# Editing a minibinder against 4-hydroxybenzoyl-CoA thioesterase

The target is 4-hydroxybenzoyl-CoA thioesterase from Alphaproteobacteria: MSHLNLHSEPLKKQWCDYYGHLNEAYYLVVFSNATFAFQNHFGLGEEYFRAEGRSLYTLESHIRYLEEVRGDVTLEVASFVFGVDQKRIRIGHVMKVSGAEKATFECMLLHFDTNESKVVPMCDSKVSQIKEWELEQLPEWAGQKLRDIR

The starting minibinder: ERDALFPFLSAKEFALKLAEAFAEQGQKIRSIRVRARRDGRSGVKEYYIRNGFFPFFFLSDDDFIVVFS

This is the structural model for those sequences.
Amino acid sequence: MSHLNLHSEPLKKQWCDYYGHLNEAYYLVVFSNATFAFQNHFGLGEEYFRAEGRSLYTLESHIRYLEEVRGDVTLEVASFVFGVDQKRIRIGHVMKVSGAEKATFECMLLHFDTNESKVVPMCDSKVSQIKEWELEQLPEWAGQKLRDIR
Amino acid sequence: ERDALFPFLSAKEFALKLAEAFAEQGQKIRSIRVRARRDGRSGVKEYYIRNGFFPFFFLSDDDFIVVFS
Repeated sequence: MSHLNLHSEPLKKQWCDYYGHLNEAYYLVVFSNATFAFQNHFGLGEEYFRAEGRSLYTLESHIRYLEEVRGDVTLEVASFVFGVDQKRIRIGHVMKVSGAEKATFECMLLHFDTNESKVVPMCDSKVSQIKEWELEQLPEWAGQKLRDIR
Repeated sequence: ERDALFPFLSAKEFALKLAEAFAEQGQKIRSIRVRARRDGRSGVKEYYIRNGFFPFFFLSDDDFIVVFS
């Protein structure tokens, strides 16, 4: 599958529990860092926010825990585009250690005008750039959404 | 073995740990709904997370909302 390698970082001991394993919540911190790297890669990150008052807001996400992570290792994240339109980007991430898949993540990002507090369209050139990476087939674990509260 | 070292947290426990971890990163979670499940086929544990744009009105016993100001 076509993917982007935009984020890696060492496992931090502060993120590990008493047993030396990556705390469950810190998997999501790593995926959040990978999502920021994705945004920066497409020019939709911090500089974009400061210049335009617009950002991507994570609405829905889904994480799967496959294996524990421990030791003096590097966390490598593969990023995927599952879908994109004028206002939304659906992405996926896979966390790997030495090629072994440890967790999967997917989320829906909304393009948000922070000054007007509403969802607005991205410019066509940004949509086109992201769409070049859009997968034709999603992995089996992808595409499921959260059940609505109502 | 690995399953024993990787305990399944309830939606409430997970949401609270998540809020704590992100606070340690200098980020505040304003409100989330978390649903925990274990895949009956593979046994893989998973969580679905929805950030609040609007008020939540109905929660099941498997749901938890954390609101921070």

Every structure here is a computed model, and every binding outcome is a prediction rather than a measurement.

## Q25→E, R50→K, F53→W

Would these edits loosen the binder's hold?

Result: Yes, it is predicted to weaken.

On the binder's second strand, K50 keeps arginine's salt bridge to target E60 but loses target D148 and L146. Loop residue W53 leaves target Y57. These losses may outweigh a new hydrogen bond from helix residue E25 to target W15.

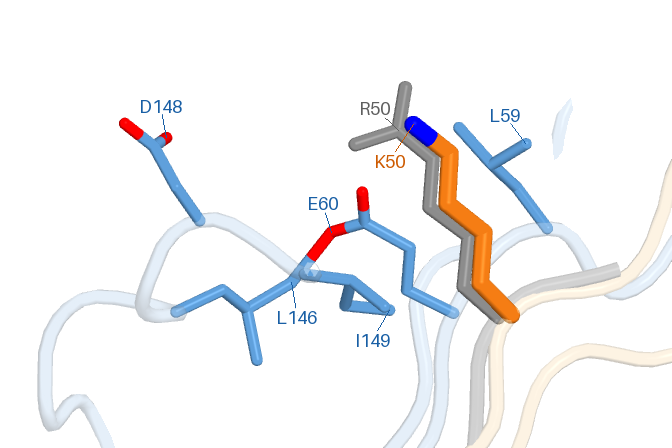
R50→K near target E60, L146 and D148, with the old side chain gray, the new orange and target residues blue. Here and below, any dashes link polar atoms that lie close in one sampled model; the text follows the consensus of the predictions, so the two can differ.

## L18→W, K45→H, I49→Q

Does this mutant improve on the starting design?

Result: No, it is a large predicted step backward.

No reliable pose emerges. Originally, helix residue L18 and strand residue I49 both touch target L28, while K45 pairs with target E24. Bulky tryptophan and polar glutamine may suit that greasy leucine poorly.

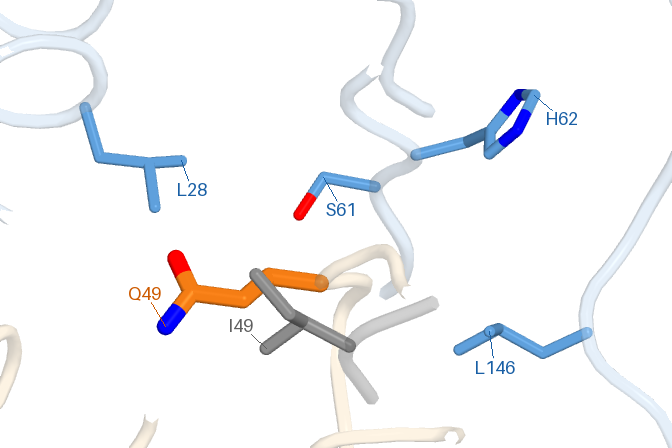
I49→Q overlaid on the earlier pose, near target L28 and S61.

## F6→L, F14→Y, Y48→H

How do these edits rate for binding?

Result: Neutral, most likely.

The binder shifts. Loop residue L6 keeps target Y65 but trades E24 and Y27 for E68. Helix residue Y14 loses target L28 and hydrogen-bonds to Y65, while strand residue H48 moves its hydrogen bond from target H62 to E60. The starting design stays.

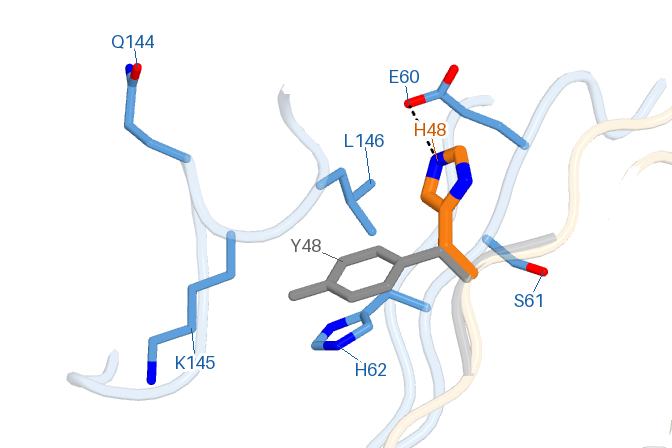
Y48→H near target E60, H62 and L146.

## F6→Y, I49→L, R50→I

Is the binder improved by these edits?

Result: It appears not; predicted binding worsens.

Binder Y6 hydrogen-bonds to the backbone of target L22 but leaves Y65. Binder L49 keeps its backbone bond to target S61 yet loses L28, and uncharged I50 cannot form salt bridges with target E60 or D148.

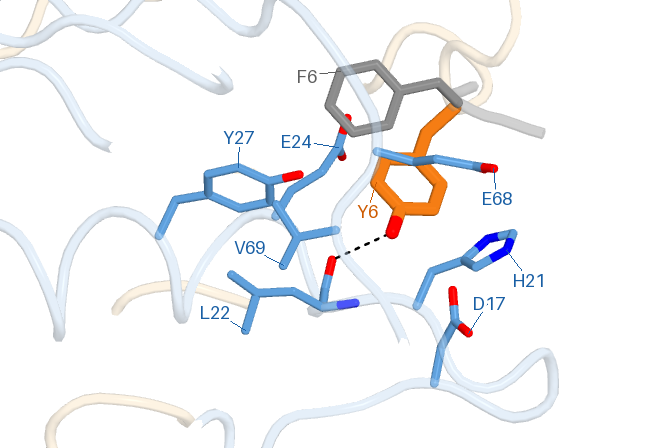
F6→Y near target H21, L22, E24 and Y27.

## F6→K, A21→F, R35→E

Would these edits compromise the binder's grip?

Result: Yes, the model expects a weaker grip.

Binder K6 abandons target E24, Y27 and Y65 for H21. On the helix, F21 reaches target V29, but the pose shifts and neighboring F22 loses target L28, V29 and S32. First-strand E35 removes a like-charge pairing with target R147, without finding a steady partner.

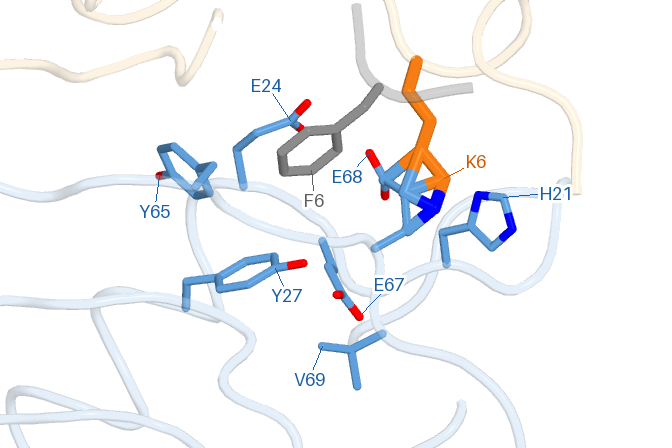
F6→K near target H21, Y27 and Y65.

## R2→H, L9→Q, I49→T

Is this mutant a step up?

Result: No, it is predicted to be far worse.

The model cannot place the binder with confidence. In its opening loop, R2 had no steady partner and L9 rested against target E24. Smaller, more polar threonine may fail to cover target L28 as I49 did.

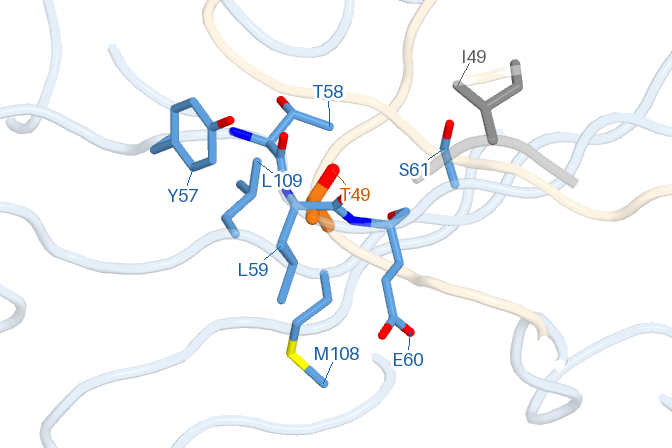
I49→T overlaid on the earlier pose, near target L59, E60 and S61.

## K45→F, Y48→S, G52→Y

What do these edits do for binding?

Result: Most likely, serious harm.

The pose becomes uncertain. The strand edits remove binder K45's charge, which paired with target E24, and the ring that lay against target H62, K145 and L146. Tyrosine may also strain the loop where G52's backbone bonded to target Y57.

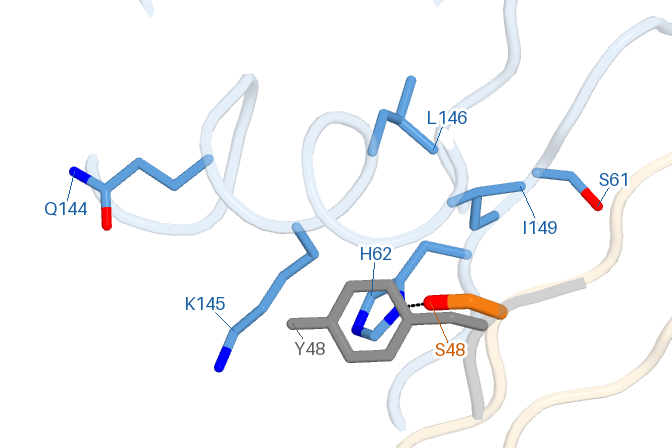
Y48→S near target H62, K145 and L146.

## F14→R, E24→Q, F53→M

Do these edits make a better binder?

Result: Apparently not; modeled binding declines.

Binder R14 exchanges target L28 and Y65 for E24. Further along the helix, Q24 loses the hydrogen bond to target Y26, and loop residue M53 leaves target Y57. The binder shifts, gaining contacts through its Y47 and F54 but losing some through A21 and F22.

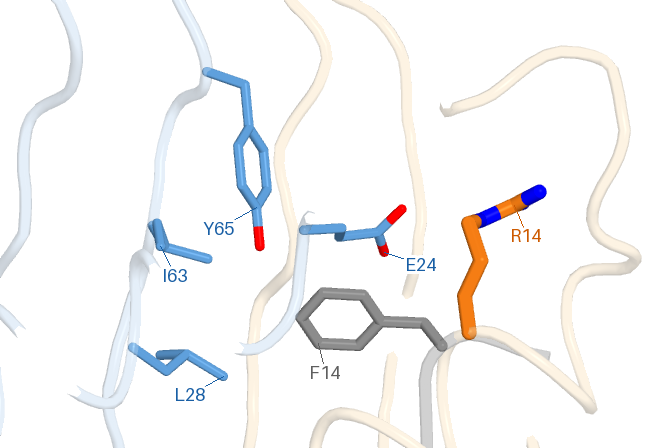
F14→R near target E24, L28 and Y65.

## F6→D, Q25→M, R50→K

Would these edits weaken the hold?

Result: Yes, severely, by prediction.

No dependable pose is found. Aspartate replaces a binder ring that touched target Y27 and Y65, and might be repelled by target E24. The changes at binder Q25, beside target V29, and R50, beside target E60, could also contribute.

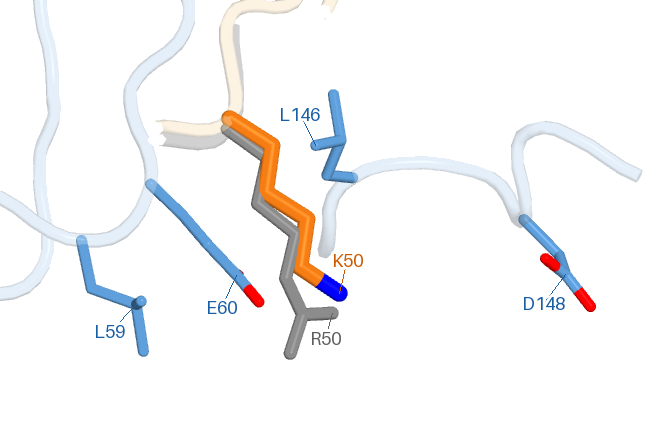
R50→K near target E60, L146 and D148.

## K17→R, E46→I, Y48→W

Does this mutant overtake the starting design?

Result: No, it is a predicted step backward.

Its placement is uncertain. Helix residue K17 only grazed the target, but strand residues E46 and Y48 both hydrogen-bonded to target H62. Isoleucine's side chain cannot do that, and tryptophan has a different shape.

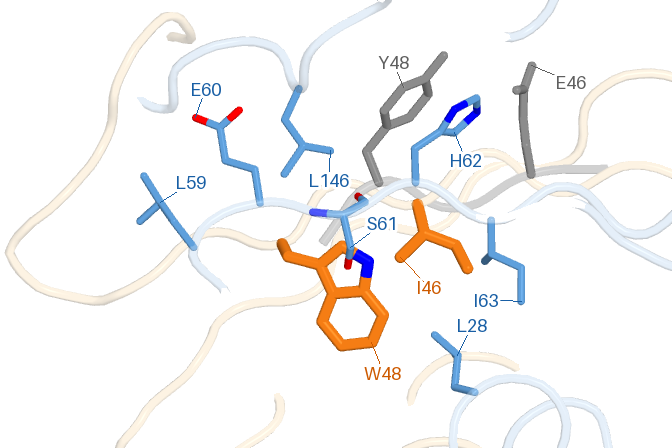
Y48→W and E46→I overlaid on the earlier pose, near target H62 and L146.

## F14→M, Y48→F, F57→L

How should these edits be rated?

Result: Harmful, most likely.

Binder M14 keeps target Y65 but trades L28 for E24, possibly weakening the hydrophobic packing. Binder F48 loses its hydrogen bond to target H62 but still lies against it and adds Q144. Loop position 57 has no steady contact either way.

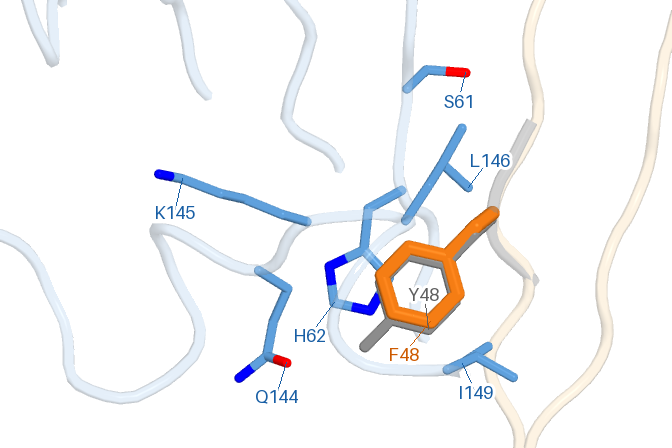
Y48→F near target H62, Q144, K145 and L146.

## F14→Y, V44→A, E46→K

Is binding improved here?

Result: It appears not; the prediction worsens.

Binder Y14 again gains a hydrogen bond to target Y65 and loses L28. On the strand, A44 only brushes target L66, while K46 puts a positive charge beside target R64. Both hydrogen bonds to target H62 disappear.

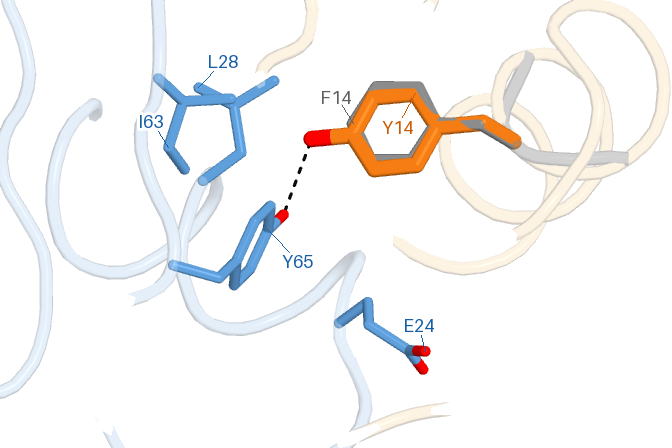
F14→Y near target L28 and Y65.

## D3→A, Y48→F, F53→D

Would these edits compromise the hold?

Result: Unlikely; it is predicted to tighten.

Binder F48 again lies against target H62, Q144, K145 and L146 without tyrosine's hydrogen bond. Loop residue D53 gives up target Y57, and position 3 has no steady contact before or after. Binder F6, R35 and R37 gain contacts with target E68, L146 and Q144, respectively.

The earlier F48 mutant made those same gains and fared worse, so they do not explain the improvement. This one does retain binder F14. It becomes the best design so far, and all three edits carry forward.

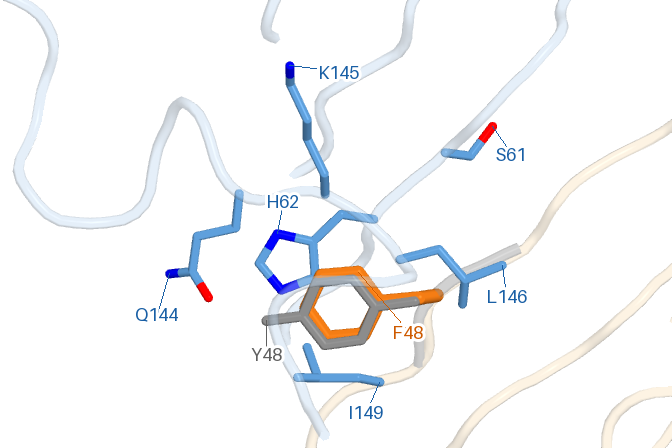
Y48→F near target H62, Q144, K145 and L146.

## F6→M, K45→A, L59→E

Does this mutant beat the best design so far?

Result: Yes, it is a predicted improvement.

Binder M6 keeps target Y27, Y65 and E68 and adds E24 and E67, perhaps because flexible methionine follows the surface well. By now K45 contributes only a backbone bond to target Y65, which alanine preserves. Third-strand position 59 has no steady contact either way. No edit is isolated, and all three carry forward.

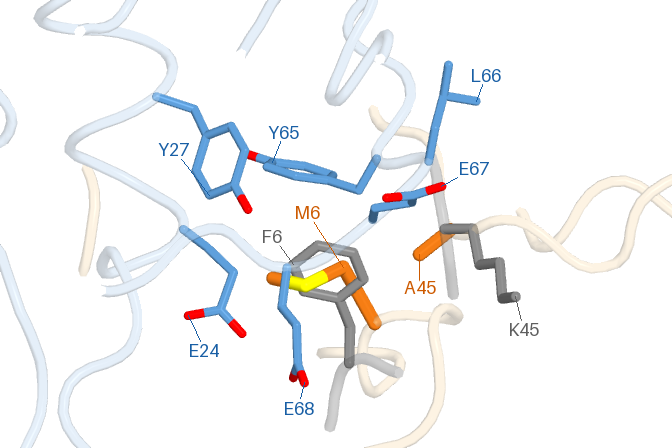
F6→M and K45→A near target E24, Y27, Y65, E67 and E68.

## Q25→E, V44→I, F54→E

How do these edits rate?

Result: Very harmful, most likely.

Binder E25 again hydrogen-bonds to target W15, I44 adds target R64 to its L66 contact, and loop position 54 has no steady partner before or after. These contacts do not explain the drop.

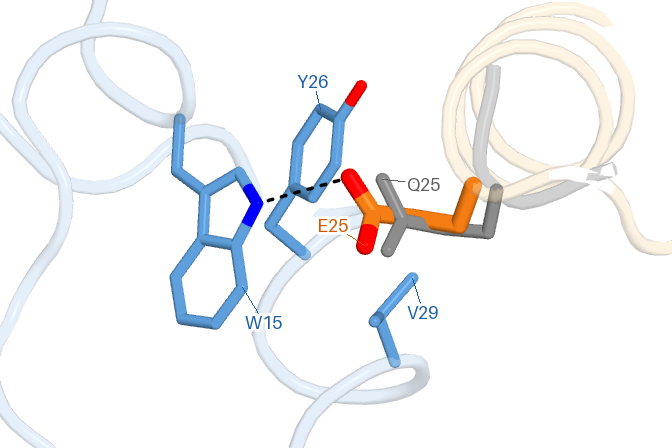
Q25→E near target W15, Y26 and V29.

## L9→R, K17→R, Y47→G

Is the binder better with these edits?

Result: It appears not; predicted binding falls sharply.

No trustworthy pose remains. Glycine removes the binder ring that covered target I63 and Y65, and may destabilize the strand. The arginines replace binder L9, which touched target E24, and K17, which by now formed a salt bridge with it.

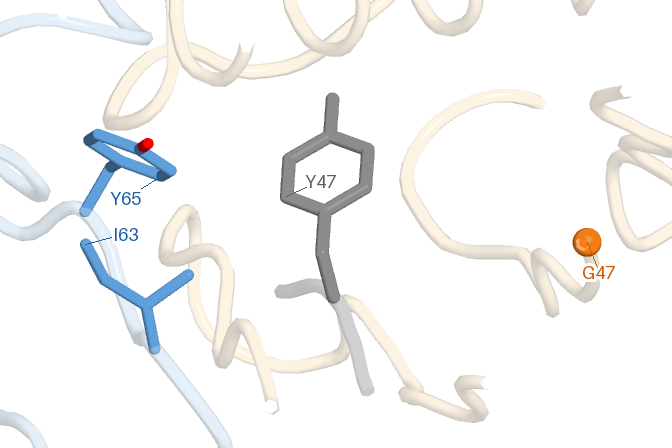
Y47→G overlaid on the earlier pose, near target I63 and Y65.

## Q25→M, F48→Y, I49→K

Would these edits loosen the grip?

Result: Yes, the expected loss is large.

The model settles on no clear pose. Binder Q25 touched target Y26 and V29, and Y48 restores a residue tolerated at the start. Lysine at 49, where the backbone pairs with target S61, may put a charge too near target L28.

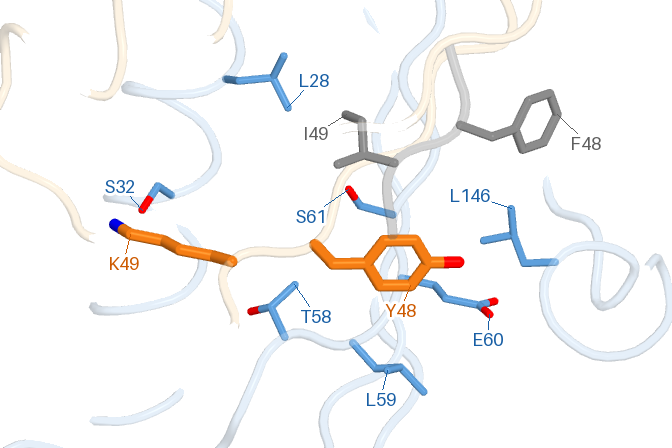
F48→Y and I49→K overlaid on the earlier pose, near target L28, S61 and L146.

## L5→W, P7→N, F14→Y

Does this mutant improve on the best design so far?

Result: No, it is predicted to be much worse.

Its position is unresolved. Loop residues L5 and P7 had little target contact, though proline may have shaped the loop. Binder Y14 lost target L28 in earlier mutants, but one of those held level, so it cannot simply take the blame.

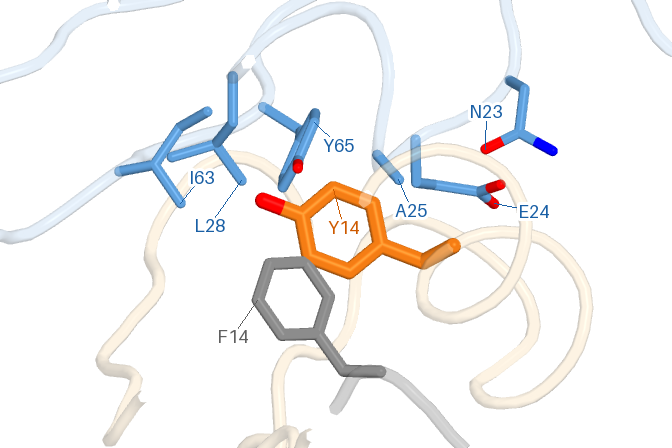
F14→Y overlaid on the earlier pose, near target L28 and Y65.

## What this target wants

The best design carries D3→A, F6→M, K45→A, Y48→F, F53→D and L59→E. It has a confidently modeled interface and is predicted to bind far better than the start.

Its sequence: ERAALMPFLSAKEFALKLAEAFAEQGQKIRSIRVRARRDGRSGVAEYFIRNGDFPFFFESDDDFIVVFS

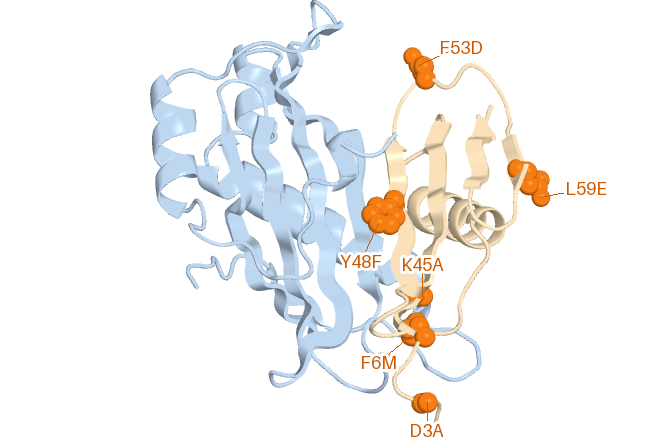
The final complex, with the target pale blue, the binder pale orange and changed side chains as orange spheres.

Because edits always came in groups, these preferences are inferences. The predictions favor a binder strand, positions 45 to 51, whose backbone pairs with target Y65, I63, S61 and L59. Along it, they favor valine at 44 against target L66, glutamate at 46 for H62, and arginine at 50 for E60. Aromatic rings suit 47, over target I63 and Y65, and 48, against H62 and L146. Alanine suffices at 45, and every mutant replacing I49 fares worse.

On the helix, the predictions favor hydrophobic F14, L18 and F22 around target L28, with small A21 against target A25 and Y26. Binder K17 and E24 supply polar links to target E24 and Y26, respectively. In the opening loop, methionine suits position 6.

They disfavor mutants that put charge at binder positions 6, 14 or 49, strip the rings from 47 or 48, or replace glycine 52 with a bulky residue. An added hydrogen bond is not enough: both mutants that gain one to target W15 are predicted to bind worse.